The target is a TetR-family transcriptional regulator from Bombilactobacillus bombi, with a C-terminal domain of the Firmicutes type. The site is a largely helical surface, rich in aromatic side chains and bordered by glutamates. The binder is a 68-residue miniprotein that meets it with two helices and the loop between them.

Target sequence: MTTVATTAYLIQKLRELLSQPQGYNLTIKELTAYSAMSRSTIYRNFPAGMQDLCLEMLHQDLQRLLQQKLNSWPQLIEYSISYIVHHRICCLNVYQLLVNQKQQFYLLEMLKQFLLTYIDKQDYGPYFKIFLNKYPYELDFMVAGILYNLMDWFDSQLQAKPEVIIKKLNCGFEMFLFHFNNDTMQ

Starting binder: MTAAEMEEAVLAFEAVGIFYFGASPDDDGPPSSPYISPERARFFRRELRRMRRRYRRLVREERAAGRA

Modelled complex:
Amino acid sequence: MTTVATTAYLIQKLRELLSQPQGYNLTIKELTAYSAMSRSTIYRNFPAGMQDLCLEMLHQDLQRLLQQKLNSWPQLIEYSISYIVHHRICCLNVYQLLVNQKQQFYLLEMLKQFLLTYIDKQDYGPYFKIFLNKYPYELDFMVAGILYNLMDWFDSQLQAKPEVIIKKLNCGFEMFLFHFNNDTMQ
Amino acid sequence: MTAAEMEEAVLAFEAVGIFYFGASPDDDGPPSSPYISPERARFFRRELRRMRRRYRRLVREERAAGRA
């Protein structure tokens, strides 16, 4: 089995286990038993173990999101929040596993790279990047704000209605417009 | 500020607006999402129009200076 096929197989088995109510306690031992793959094979493909597995699963989800060809941030948010609501058990379990391993802040870099990749795919992307080059810290603040609000929502077990979190996440980008316009028109 | 510099600023501002609103700011239709404030969309459109007017003025001034 190729490295690509082994990775895909292991991530699929991981998703199946994380869709169970008690997946927040999932161990590599349980994954070996369920997947019929050895610890040696798992660690060869995922040297940091459960951390690498969870981050790879999230990377695949972000790649699938890019394939949806959504044209704007509100469309990205609405799609993503709908996905979380429809896969509640799995999403909550992945989050808890990352928190247990103190790895939830790796999501900052993943979100930043996702947004940069998304912008690069847009016809307006080159001009958006002119804005980002002029304000190199604004993207970091936005990503941190997105992650904080998502973590707050997950910590509450997704208690807030989807409409509330969508509104919160949309507010973050408006600060770019005010900042850029103020400097340009001075 | 030169007309070229202002043109780049207009294009960058428009790009951020398209990302945020999902449609051309010149389109008077509803926002692409019900969760986007109409007031903020109107603010963006107003500011884009101001920037475009400044750009057009700079172009005219540079043409006049070039003809002298």

Residues numbered above 70 belong to the target, and lower numbers to the binder. At the start, binder helix 1 lies against target Y124, Y127, F128, F173 and F180, the loop crosses P74 and E78, and helix 2 runs from E174 to M185. All structures and effects here come from a prediction model and may not reflect real binding. Each mutant is built on the reference, the best design so far, and compared with it.

The first mutant, I18->V with G22->V and Y35->E, is predicted to lose a great deal of affinity. In the reference, I18 of helix 1 rests on target Y124, while in the loop G22 grazes S72 and Y35 lies across E78, E163 and I166. The model cannot place the mutant reliably, so its contacts are unknown. Putting a carboxylate beside target glutamates is a plausible cause, though the other changes may contribute.

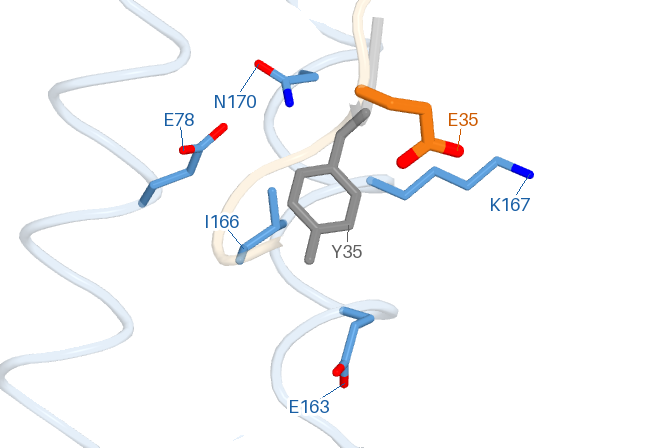
Y35->E near target E78, E163 and I166, overlaid on the reference pose, with the old side chain gray, the new one orange and target residues blue. Dashes in these pictures mark polar contacts in a single prediction; the text counts only contacts that most of the models share.

With A15->F and F19->Y introduced, predicted affinity falls sharply. Both are in helix 1: A15 fits against target Y124, Y127 and F128, and F19 sits among W73, Y118, Y124, F128 and F173, with a backbone hydrogen bond to W73. Again no dependable pose emerges. There may be no room for a ring at 15, or no partner for a buried hydroxyl at 19.

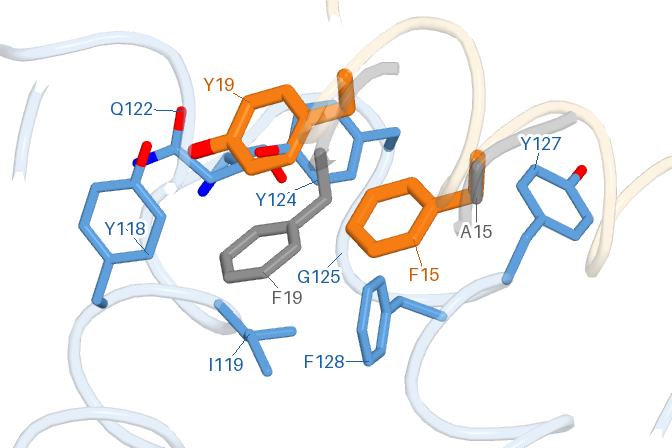
A15->F and F19->Y overlaid on the reference pose, near target Y118, Y124, Y127 and F128.

The interaction made by the S32->N, R54->H mutant is computed to be far weaker than that of the reference. Loop residue S32 only brushes target S72, but R54 in helix 2 hydrogen-bonds to the T184 backbone and leans on M185. Histidine may be too short to do the same, although the mutant's pose is too uncertain to tell.

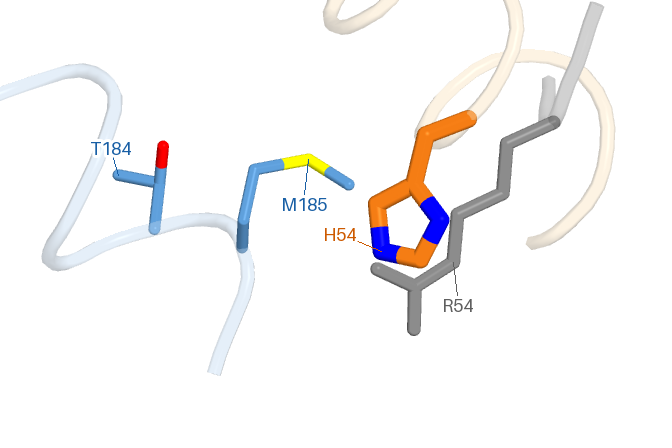
R54->H beside target T184 and M185.

According to the model, L11->P, P34->F and F44->M together decrease binding. In the reference, L11 of helix 1 touches target Y127, P34 in the loop skims E78, and F44 of helix 2 covers L177. This mutant also has no settled position on the target. Proline lacks the amide hydrogen a helix needs, which makes it the natural suspect, but the starting design remains the reference without that being tested.

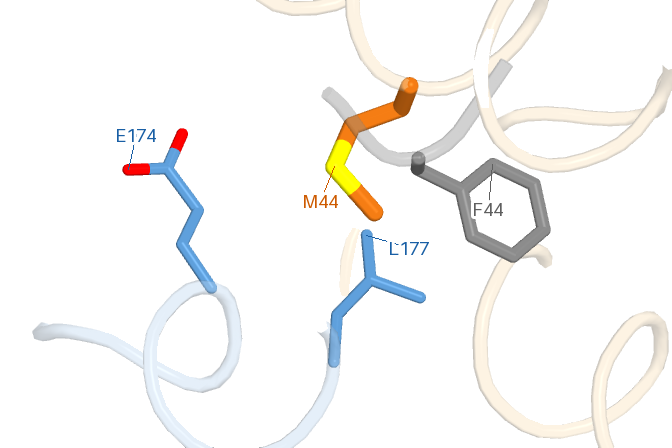
F44->M beside target E174 and L177.

The mutant with A12->V, Y20->F and F21->L, all in helix 1, is predicted to gain affinity. V12 keeps alanine's contacts with target I130 and F180 and adds Y127 and F131. Position 20 gives up its hydrogen bond to E174, stays on F173 and now meets M142. Position 21 remains marginal, brushing P74 in place of S72 and L177. Fuller nonpolar packing probably outweighs the lost hydrogen bond, and this becomes the reference.

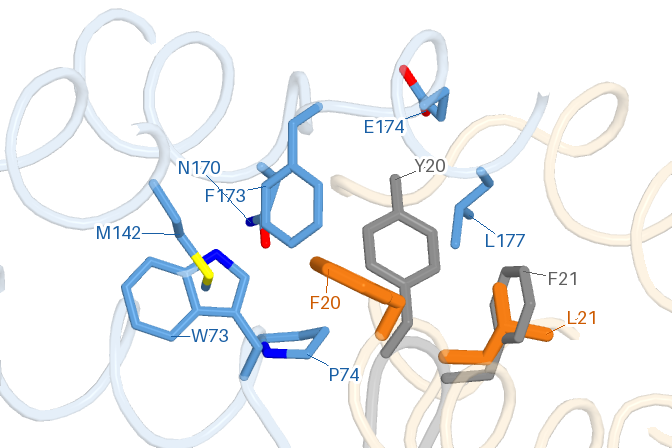
Y20->F and F21->L among target W73, P74, M142, F173, E174 and L177.

With E8->T and F44->W added, modelled affinity rises. T8 in helix 1 touches target I130, as the glutamate did, and in helix 2 the larger W44 lies on F173 where phenylalanine lay on L177. Binder F43 picks up L177 and F20 reaches G172, while V16 loses L177 and E47 loses its hydrogen bond to N181. This reshuffling offers no clear explanation, but both changes are carried forward.

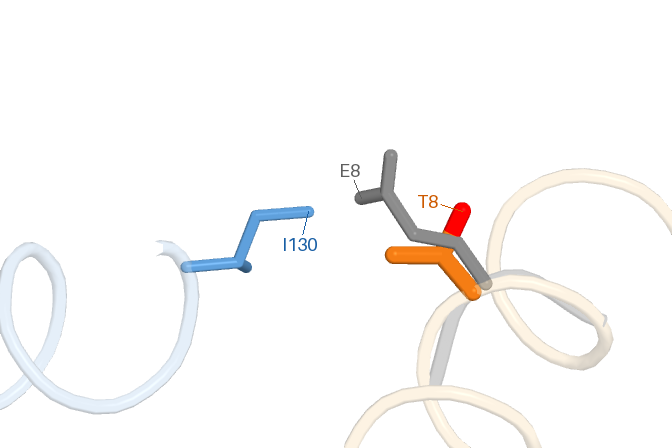
E8->T beside target I130.

The S24->D, R40->L mutant makes an interaction predicted to be stronger than the reference's. Loop position 24 has no lasting contact before or after. In helix 2, R40 formed a salt bridge with target E174, whereas L40 packs against E174, L177 and F178. Elsewhere binder M6, F13 and V16 pick up T184, N181 and L177 respectively, while F20, L21 and F43 shed contacts. Covering this nonpolar patch seems worth more than the ion pair, though an indirect effect of D24 is possible. This is the new reference.

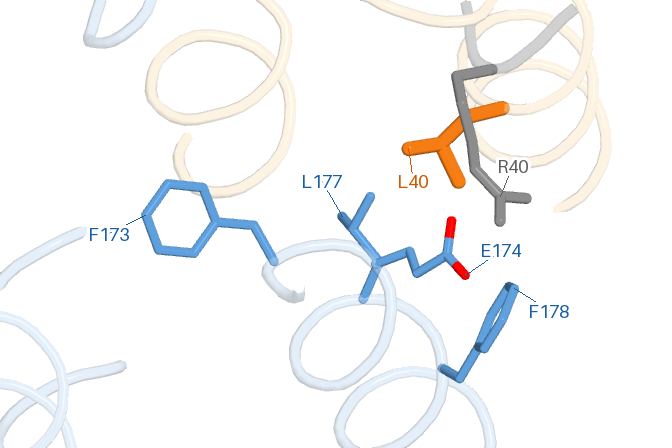
R40->L with target F173, E174, L177 and F178.

In the model, F20->W, L40->K and M51->L decrease binding. In helix 1, W20 keeps target M142 and F173 but trades F128 and F176 for W73 and G172. In helix 2, K40 restores the salt bridge to E174 and abandons L177 and F178, and L51 retains only F180 where methionine also reached N181, T184 and M185. Any of these could be costly, and the result is consistent with position 40 preferring a hydrocarbon to a charge. The reference stands.

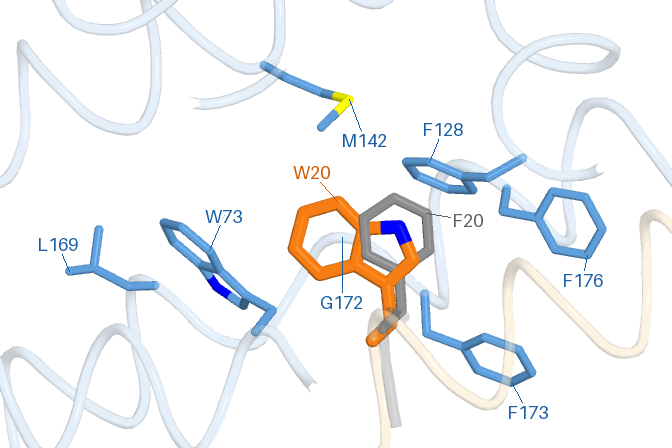
F20->W among target W73, F128, M142, G172, F173 and F176.

The loop mutant S33->P, P34->T is expected to lose affinity. S33 hydrogen-bonded to target E78 and P34 grazed it, but neither replacement holds a steady contact. Binder Y35 also loses E163, although F20 gains F131. Removing the serine hydroxyl and shifting the proline probably unseats the loop, and the changes are dropped.

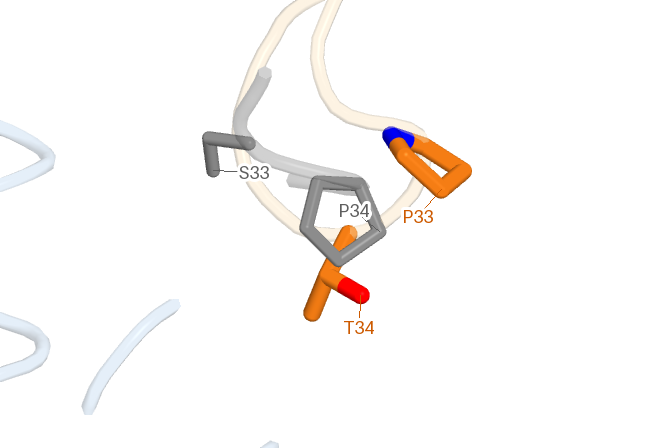
S33->P and P34->T, with the reference binder overlaid on the mutant's pose and no target residue close enough to draw.

With I18->E and R50->S introduced, computed affinity falls steeply. E18 in helix 1 still lies on target Y124, and S50 in helix 2 skirts M185 as the arginine did. Binder L40 loses F178. So small a shift in contacts does not account for the size of the effect, but a carboxylate is likely a poor substitute for isoleucine against an aromatic ring. Neither change is kept.

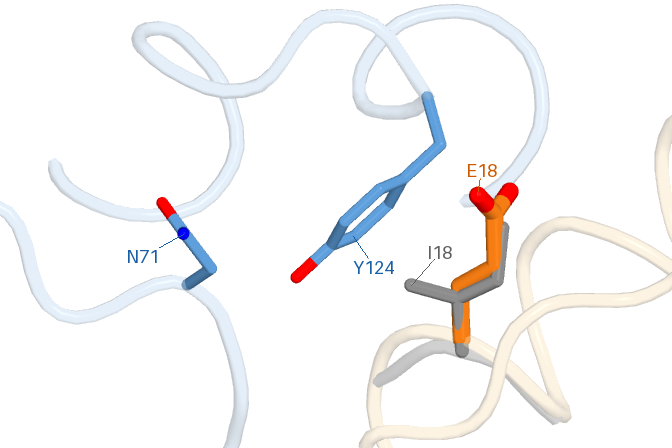
I18->E beside target N71 and Y124.

The interaction made by M6->F with L21->W, both in helix 1, is predicted to be much weaker, leaving the reference unchanged. F6 loses methionine's contact with target T184, and W21 touches L177, as L21 now does in the reference. Binder V16 comes off L177, and E47 and M51 stop packing against N181. The bulkier rings may be wedging the binder away from that target helix.

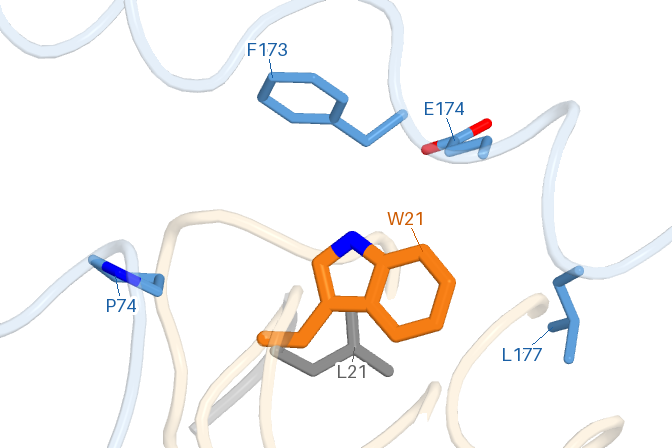
L21->W near target P74, F173, E174 and L177.

According to the model, A15->V and I36->Q greatly decrease binding, so they too are set aside. V15 in helix 1 meets the same target Y124, Y127 and F128 as alanine, but its neighbor I18 loses Y124. In the loop, I36 lay on P74 and N170, while Q36 finds no stable partner. Crowding at 15 would fit the earlier phenylalanine mutant, though losing the loop's nonpolar contact could matter as much.

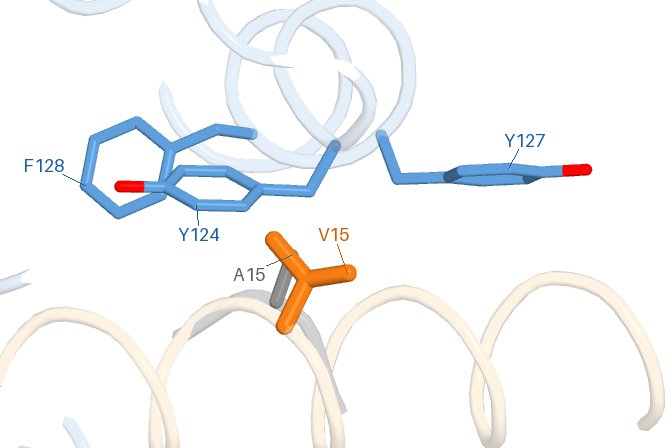
A15->V against target Y124, Y127 and F128.

The V16->M, P34->K mutant is predicted to gain affinity. M16 in helix 1 keeps valine's contacts with target F128, F131 and L177 and extends to F176 and F180. Binder F20 gains F131, and F43 gains N181. In the loop, K34 makes no steady contact where proline grazed E78. The long, flexible methionine filling an aromatic pocket is the likelier cause, though lysine may help near an acidic surface. This becomes the reference.

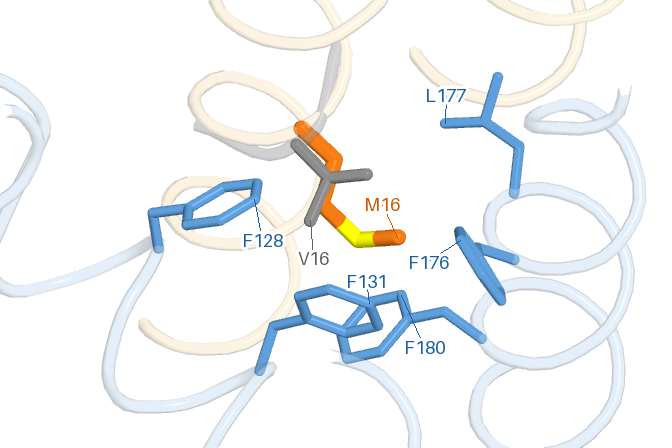
V16->M among target F128, F131, F176, L177 and F180.

With M16->I and F43->L introduced, predicted affinity drops. I16 in helix 1 keeps most of methionine's partners but falls short of target F176. In helix 2, L43 holds F178 and lets go of L177 and N181. Binder M6, A9 and F20 also lose contacts. Both replacements are still hydrophobic, which suggests that reach and shape matter here too. M16 and F43 stay.

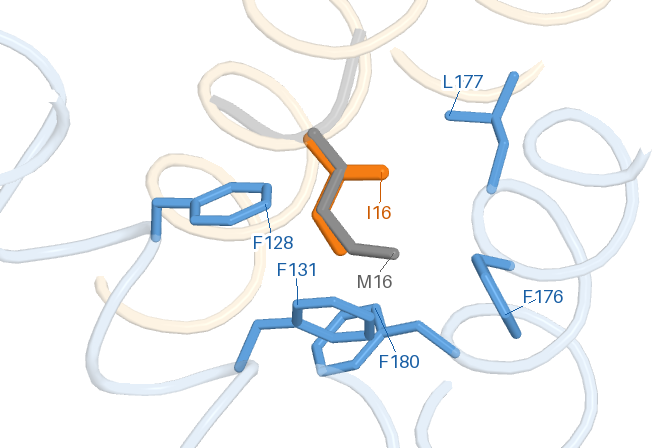
M16->I among target F128, F131, F176, L177 and F180.

The interaction made by the V12->I, E47->H mutant is modelled as weaker than the reference's. I12 in helix 1 meets target Y127, I130, F131 and F180, just as valine does, and H47 in helix 2 hydrogen-bonds to N181, as the glutamate now does. Only binder F43 loses a contact, with N181. The contacts do little to explain this outcome, and the changes are not kept.

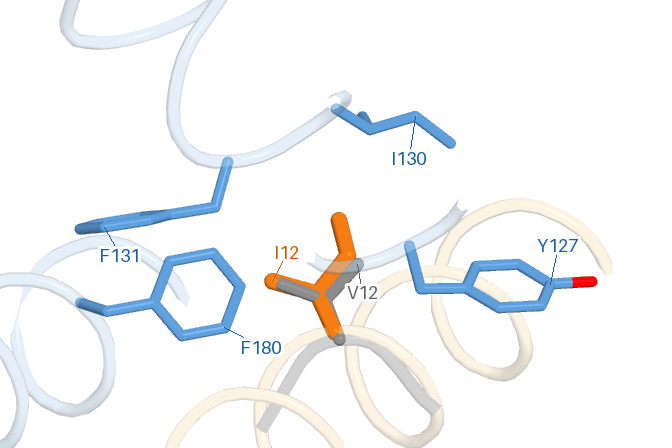
V12->I against target Y127, I130, F131 and F180.

The best design is therefore the reference reached with V16->M and P34->K, which also carries E8->T, A12->V, Y20->F, F21->L, S24->D, R40->L and F44->W. It is predicted to bind far better than the start, with a confidently modelled interface, although T8 and W44 are no longer among its main contacts.

Final binder: MTAAEMETAVLVFEAMGIFFLGADPDDDGPPSSKYISPELARFWRRELRRMRRRYRRLVREERAAGRA

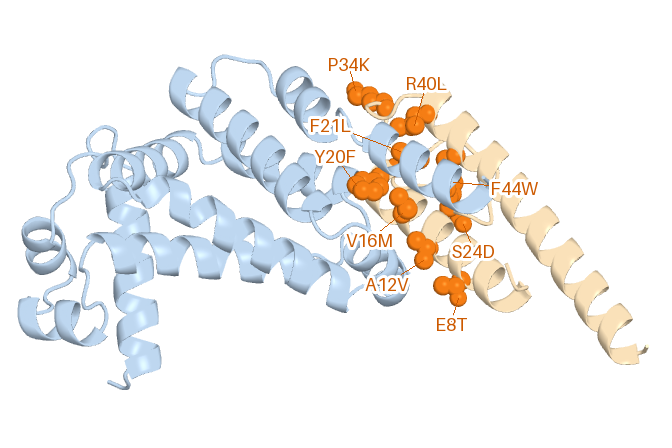
The final complex, with the target pale blue, the binder pale orange and side chains that differ from the start as orange spheres.

The predictions favor a binder that fills the target's aromatic surface with well-fitted nonpolar side chains, bearing in mind that no change was tested alone. Helix 1 carries the core: valine at 12, a long, flexible methionine at 16 reaching target F176, and phenylalanines at 19 and 20 against F128 and M142. Beside them, the model prefers a small alanine at 15 and isoleucine at 18 on Y124. Helix 2 does best with leucine at 40 and phenylalanine at 43 over L177 and F178, and methionine at 51 by T184 and M185. The favored polar contacts are at the edges, binder S33 to target E78 and binder E47 to target N181, with Y35 and I36 seating the loop and R54 resting on M185.

The predictions argue against extra bulk at 15, tryptophan at 20 or 21, carboxylates at 18 or 35, proline within helix 1 or at 33, and a polar side chain at 36. They also discourage giving up nonpolar packing to pair with target E174.